# Recognition of a DUF4252 domain by a minibinder

A phenylalanine on one of the target's strands lies among nonpolar side chains, beneath the first helix of the binder. The target is a DUF4252 domain-containing protein from Flammeovirgaceae, and the binder is an 80-residue miniprotein that engages it with two helices and a short strand. Every structure and effect on binding described here is a computed estimate, presumably reasonable but not measured.

Target sequence: MKKSFIIAIVFILSEVISYGQSGSIDQFFDKYQGNDNLFTMNFSGNFLQSMFENESGEDDIEQAIKGIQDFRIISAKKELNSITTIEVDNLRKRLKKERFEELIKIRNGKSKIDFMILEKNGIVTNFMMLVDDDDEFVVLSFQGEIDLDHIGEITKNMKIDGMEHLKELKK

Starting binder: DDDVEVEFRNPRYAALIEDILPIVMKIFKFPLDGARRDGGDGDNKDEGARLERLLRRLKRVYDFVSEALEEVAEKEERDD

That phenylalanine is the target's F142, which meets the binder's I20 and I27. The binder's strand pairs with the target's backbone at K105 and R107, while its second helix passes the target's F39 and the acidic D133 and E136. All edits are to the binder, and each trial is made on, and compared with, the baseline: the best design so far.

## Trial 1: E5I

E5I leaves predicted binding about the same. This strand position hydrogen-bonds to the target's R107 through the backbone, and isoleucine keeps that bond, which probably explains the tolerance. The edit is not kept.

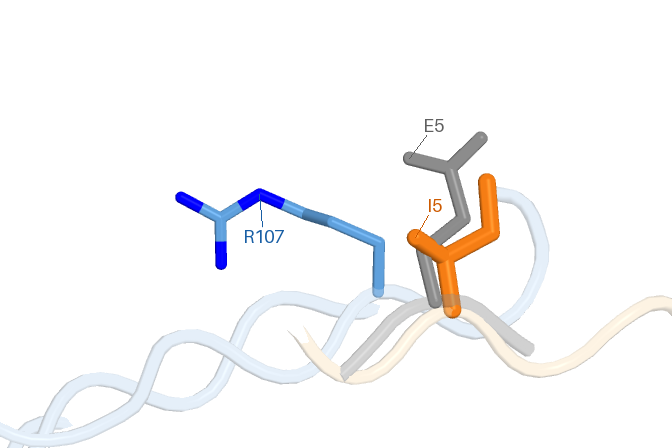
E5I beside the target's R107, with the old side chain in gray, the new one in orange and the target in blue. Dashes in these pictures mark polar contacts in a single prediction; the discussion ignores those that don't recur across predictions.

## Trial 2: I20L/K29D/L32D/Y62I

I20L/K29D/L32D/Y62I is predicted to destabilize the complex greatly and is discarded. In the baseline, I20 rests against the target's F127 and F142, K29 against its H165 and Y62 against its M163, while L32 has no consistent partner. The edited binder cannot be placed reliably, so its contacts are unknown. Aspartates may weaken the first helix, but no single edit can be blamed.

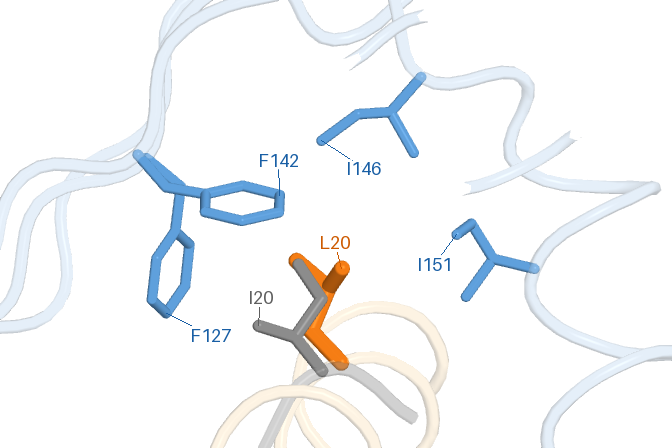
I20L with the target's F127, F142, I146 and I151.

## Trial 3: I17A/I20F/F30A/Y62F

With I17A/I20F/F30A/Y62F, the design is predicted to bind more weakly, and the baseline stands. The alanines remove nonpolar bulk that meets the target's L103, I104, F115 and F127 from position 17, and its M51 from position 30. A ring at position 20 might also crowd the target's F127 and F142. Both explanations are tentative, since this variant's placement is uncertain.

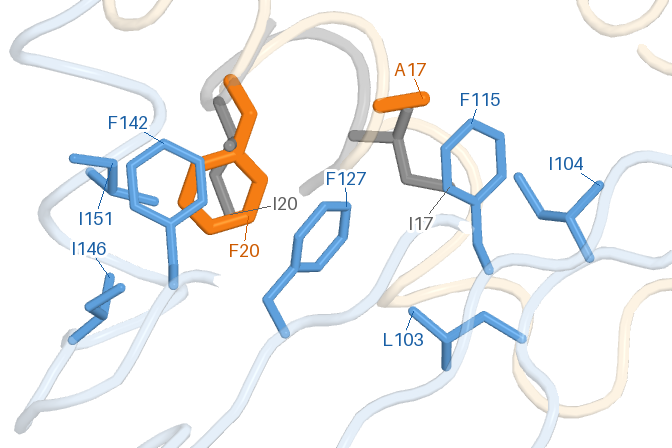
I20F and I17A with target residues including L103, I104, F115, F127 and F142.

## Trial 4: E47Y

E47Y has little effect on the predicted stability of the complex and is not kept. Glutamate and tyrosine both lie against the target's F39, so an aromatic ring here on the second helix finds no new partner.

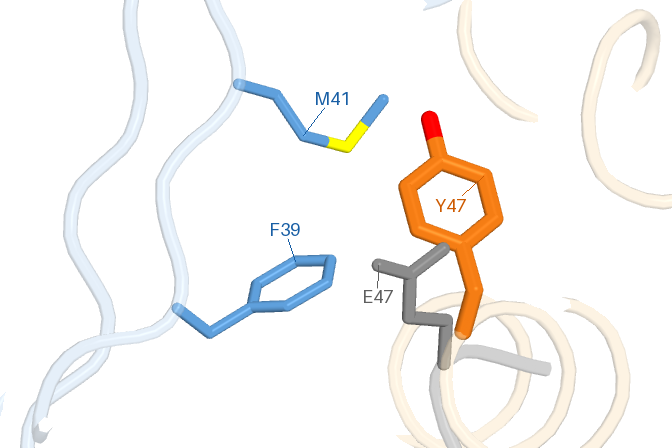
E47Y with the target's F39 and M41.

## Trial 5: P31Y

P31Y is predicted to stabilize the complex and becomes the baseline. Proline, late in the first helix, reaches only the target's M41, whereas tyrosine also reaches its F43 and M51. The binder's neighboring F30 gains contact with the target's F52. A broad ring suits such methionine and phenylalanine surfaces and plausibly fills space that proline leaves open. Removing proline may also steady the helix.

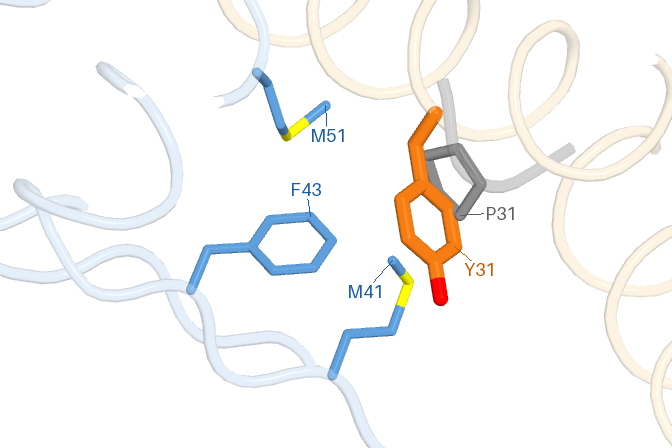
P31Y with the target's M41, F43 and M51.

## Trial 6: R57S

The R57S variant is predicted to bind more weakly and is set aside. Arginine extends from the second helix along the target's V131 and forms salt bridges with its D133 and E136. Serine offers only a hydrogen bond to E136, suggesting that this acidic patch favors a long, positively charged partner.

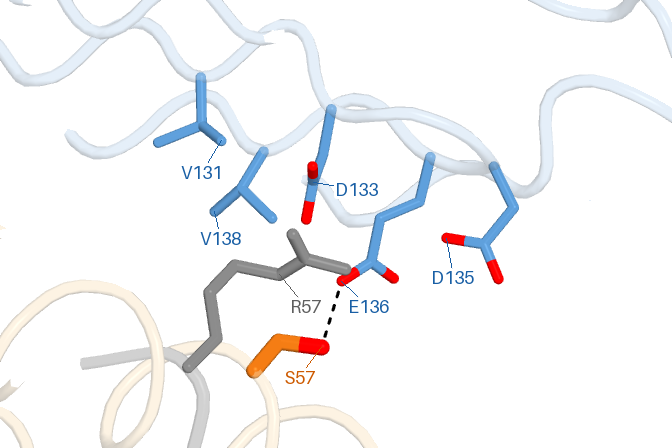
R57S with the target's V131, D133, D135, E136 and V138.

## Trial 7: Y13R

After Y13R, predicted binding is essentially unchanged, and tyrosine stays. From the start of the first helix, its ring touches the target's L103, I117, E119 and L148. Arginine retains the L103 contact and forms a salt bridge with E119, so charge pairing may offset the lost packing in this baseline.

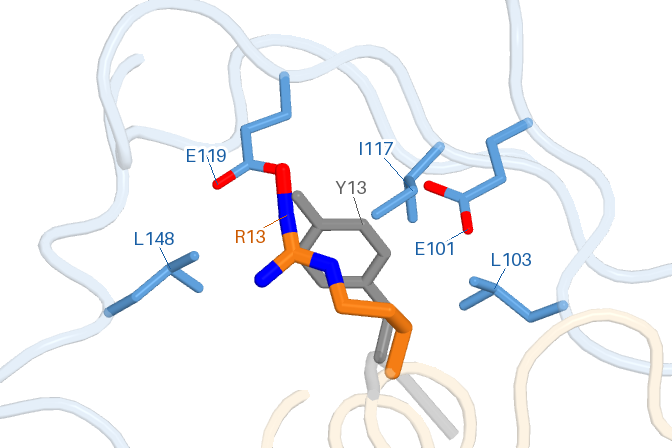
Y13R with the target's E101, L103, I117, E119 and L148.

## Trial 8: Y31I

Y31I is predicted to destabilize the complex, so Y31 is retained. Isoleucine touches the same target residues, M41, F43 and M51, and the partners alone therefore do not explain the result. A short, branched side chain may cover them less fully than a ring. The binder's nearby I27 also loses contact with the target's F43.

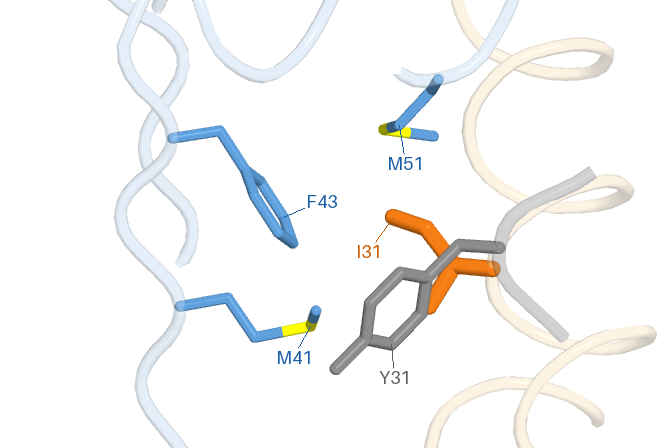
Y31I with the target's M41, F43 and M51.

## Trial 9: K59E

K59E is roughly neutral for predicted binding and is not adopted. Either side chain leans from the second helix onto the target's M163, a contact that presumably depends little on charge. The binder's R50 loses its salt bridge to the target's E136 at no evident net cost.

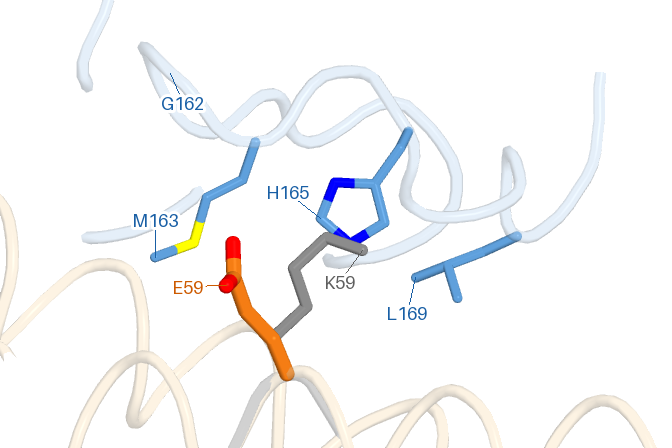
K59E with the target's G162, M163, H165 and L169.

## Trial 10: L21V/I23L/V24A/R50N

The design carrying L21V/I23L/V24A/R50N is predicted to bind far more tightly and becomes the baseline. In the first helix, position 23 exchanges the target's A64 and T155 for its I61, F142 and I154, while keeping I151. The smaller V21 and A24 still touch the target's F115 and F71, respectively. In the second helix, N50 stays against the target's F39 but gives up arginine's contacts with its S75, K77 and E136.

The strand pairing also shifts by two residues: the binder's D3 now bonds to the backbone of the target's R107, and its E5 to that of K105. The binder's R12 gains a salt bridge with the target's E119. Smaller neighbors may let L23 settle into a more hydrophobic pocket, but the contributions of the four edits cannot be separated.

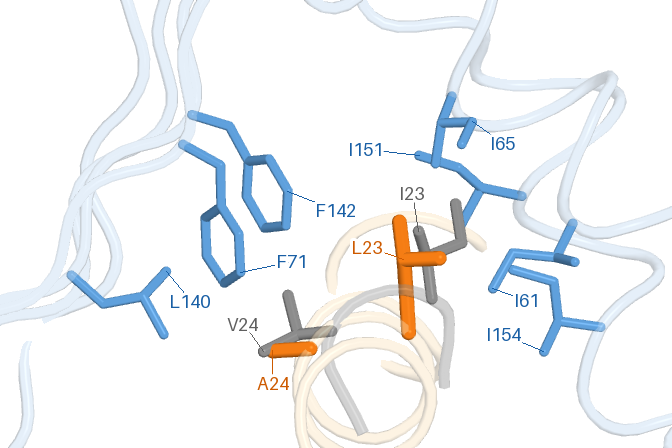
I23L and V24A with target residues including I61, F71, F142, I151 and I154.

## Trial 11: P22L

Weaker binding is predicted for P22L, which is dropped. Proline in the first helix only grazes the target's T155 and M158, and leucine makes firmer contact with T155. However, the binder's strand returns to its earlier pairing, and its R12 leaves the target's L148. Proline may support a helix shape that suits the wider interface.

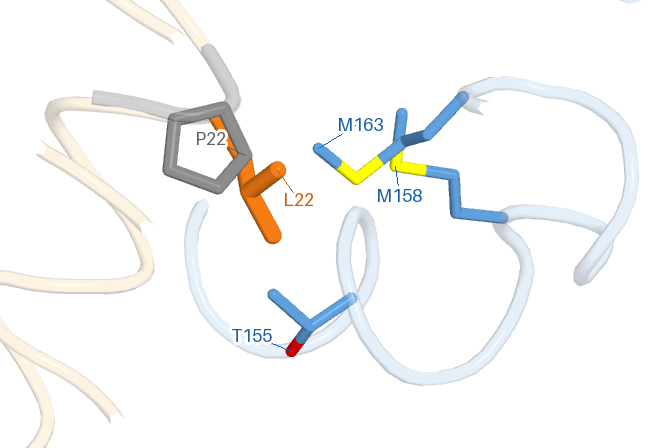
P22L with the target's T155, M158 and M163.

## Trial 12: Y13R

Made on the present baseline, Y13R is predicted to destabilize the complex and is rejected. Arginine again pairs with the target's E119, but loses all of tyrosine's packing with its L103, I117 and L148. The binder's R12 loses its own bridge to E119, and the strand slips back. The adjacent arginines may compete for one carboxylate, which could explain why an edit tolerated in trial 7 now carries a cost.

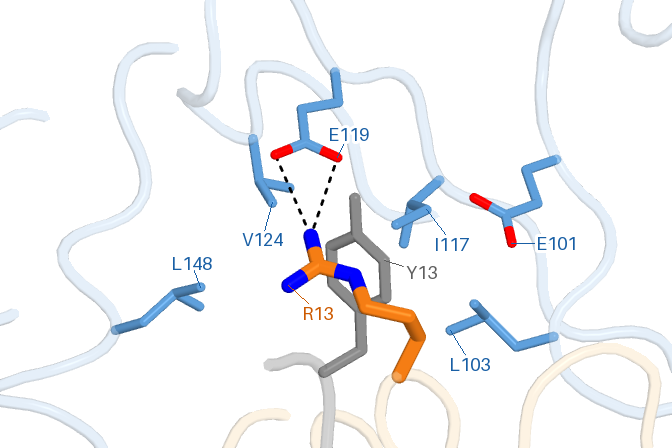
Y13R with target residues including L103, I117, E119, V124 and L148.

## Trial 13: E5A/L51R/R57H/R60M

E5A/L51R/R57H/R60M gives a design predicted to bind far more weakly, and none of it is kept. H57 and M60 still touch the target's D133, but the arginines' salt bridges to its acidic stretch, D133 to E136, are gone. R51 brings charge beside the target's F39 and loses its M41, while A5 loses the backbone bond to its K105. The binder's F28 also parts from the target's F43, F71 and I73. Lost charge pairing and disturbed packing probably both contribute.

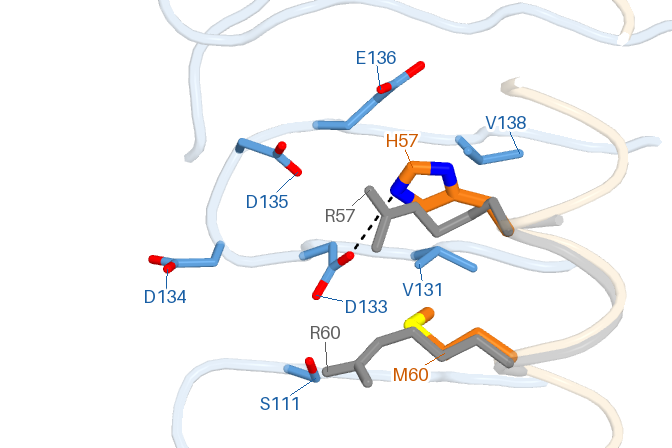
R57H and R60M with target residues including D133, D134, D135 and E136.

## Trial 14: P22K/F28W/N50D/L55A

For P22K/F28W/N50D/L55A, the prediction is a much less stable complex, so the baseline holds. K22 gains a hydrogen bond to the backbone of the target's T155, and D50 remains against its F39. The bulkier W28 trades the target's F71 for F39, A55 no longer reaches its L166, and the strand pairing reverts. Poorer nonpolar fit is a plausible cause, though no edit is tested alone.

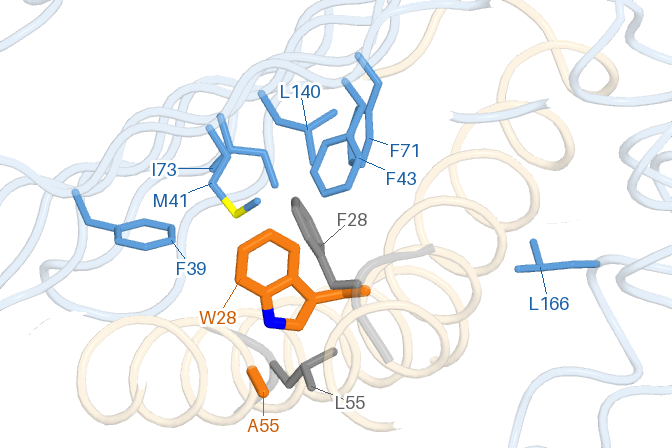
F28W and L55A with target residues including F39, M41, F43, F71, I73 and L166.

## Trial 15: D3E/F30I/V61I/V65T

Together, D3E/F30I/V61I/V65T are predicted to weaken binding and are not carried forward. E3 loses the backbone bond to the target's R107 as the strand slides back, while I30 keeps the target's M51, F52 and E55 as partners. In the second helix, I61 exchanges the target's I113 for M129, and T65 brings a hydroxyl beside its nonpolar I106 and F115. The cost could come from any of these changes.

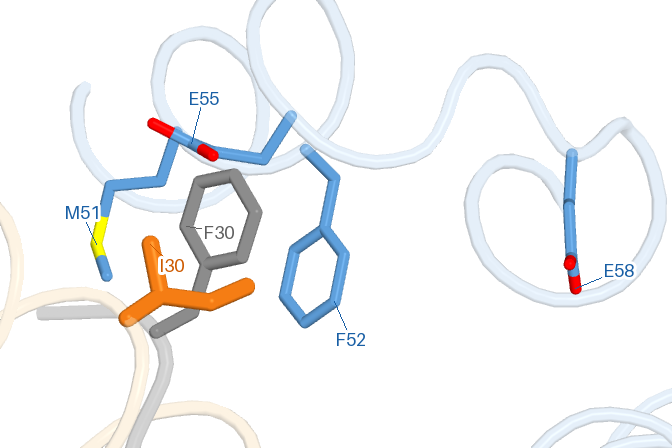
F30I with the target's M51, F52, E55 and E58.

## Trial 16: L51I

L51I makes no appreciable difference to predicted binding, and leucine stays. Both isomers contact the target's F39 and M41, suggesting that this nonpolar surface accepts either branching pattern.

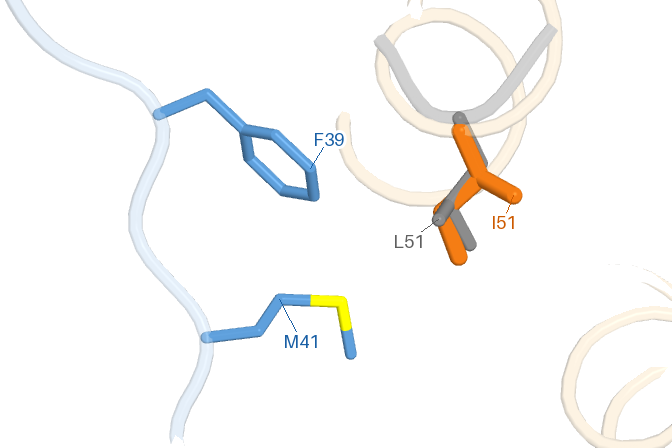
L51I with the target's F39 and M41.

## Trial 17: D19G

With D19G, the complex is predicted to be about as stable as before. Aspartate in the first helix touches the target's I151 and hydrogen-bonds to its T155, whereas glycine scarcely reaches either. That bond may be worth little because water can replace it. The baseline is unchanged.

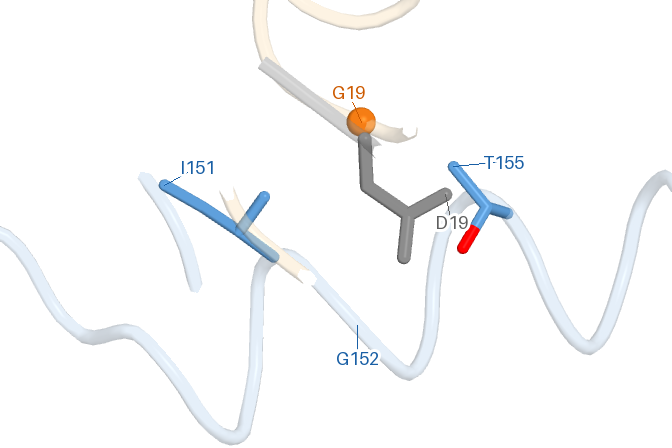
D19G with the target's I151, G152 and T155.

## Trial 18: A14L

A14L leaves predicted affinity much as it is and is not kept. In this baseline, neither alanine nor leucine at this first-helix position makes lasting contact with the target, so the added bulk apparently has nothing to engage.

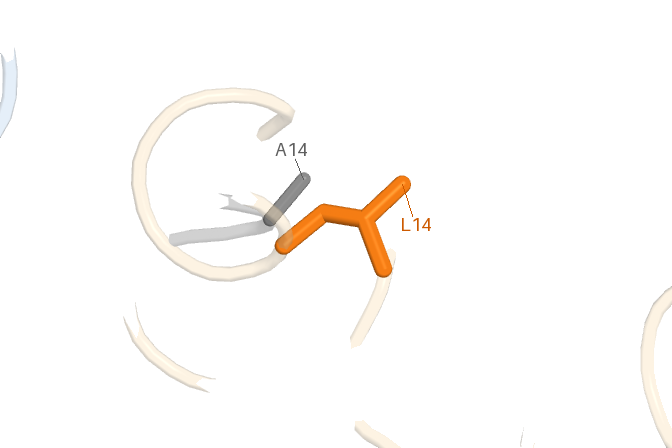
A14L, with no target residue near enough to be drawn.

## What the target asks of a binder

The best design is the baseline from trial 10, carrying L21V/I23L/V24A/P31Y/R50N. It is predicted to bind far more tightly than the starting design, and its interface is modelled with confidence.

Final binder: DDDVEVEFRNPRYAALIEDIVPLAMKIFKFYLDGARRDGGDGDNKDEGANLERLLRRLKRVYDFVSEALEEVAEKEERDD

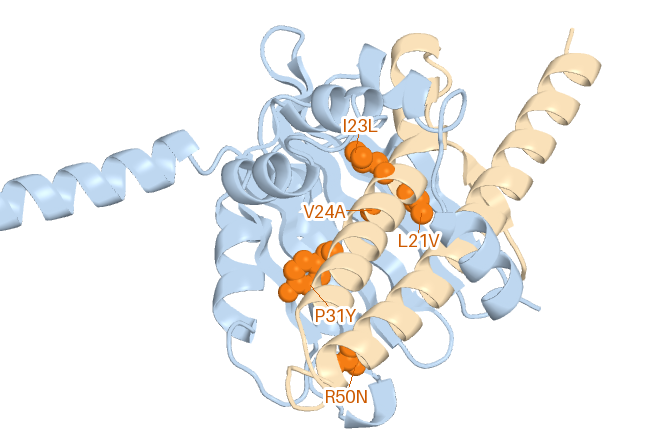
The whole final complex, with the target in pale blue, the binder in pale orange and the side chains that differ from the start as orange spheres.

The predictions favor a first helix whose nonpolar face fits the target closely. The binder's I20, L23 and I27 gather around the target's F142, with small side chains at 21 and 24, although V21, L23 and A24 are supported only as a group with N50. Further along, the binder's aromatic F28, F30 and Y31 cover a surface rich in methionine and phenylalanine. The clearest evidence is at 31, where tyrosine is favored over both proline and isoleucine.

On the second helix, the predictions favor arginine at 57, facing the target's D133 to E136, and accept leucine or isoleucine at 51. In the final setting they also favor keeping the binder's Y13 and P22, along with the strand pairing that joins its D3 and E5 to the target's R107 and K105.

They argue against removing positive charge opposite the acidic patch and, less certainly because those edits come in groups, against cutting large nonpolar contacts down to alanine or putting polar groups against hydrophobic surfaces. The single edits tried at binder positions 5, 14, 19, 47 and 59 change predicted binding little, but Y13R shows that such tolerance can disappear once the surrounding interface shifts.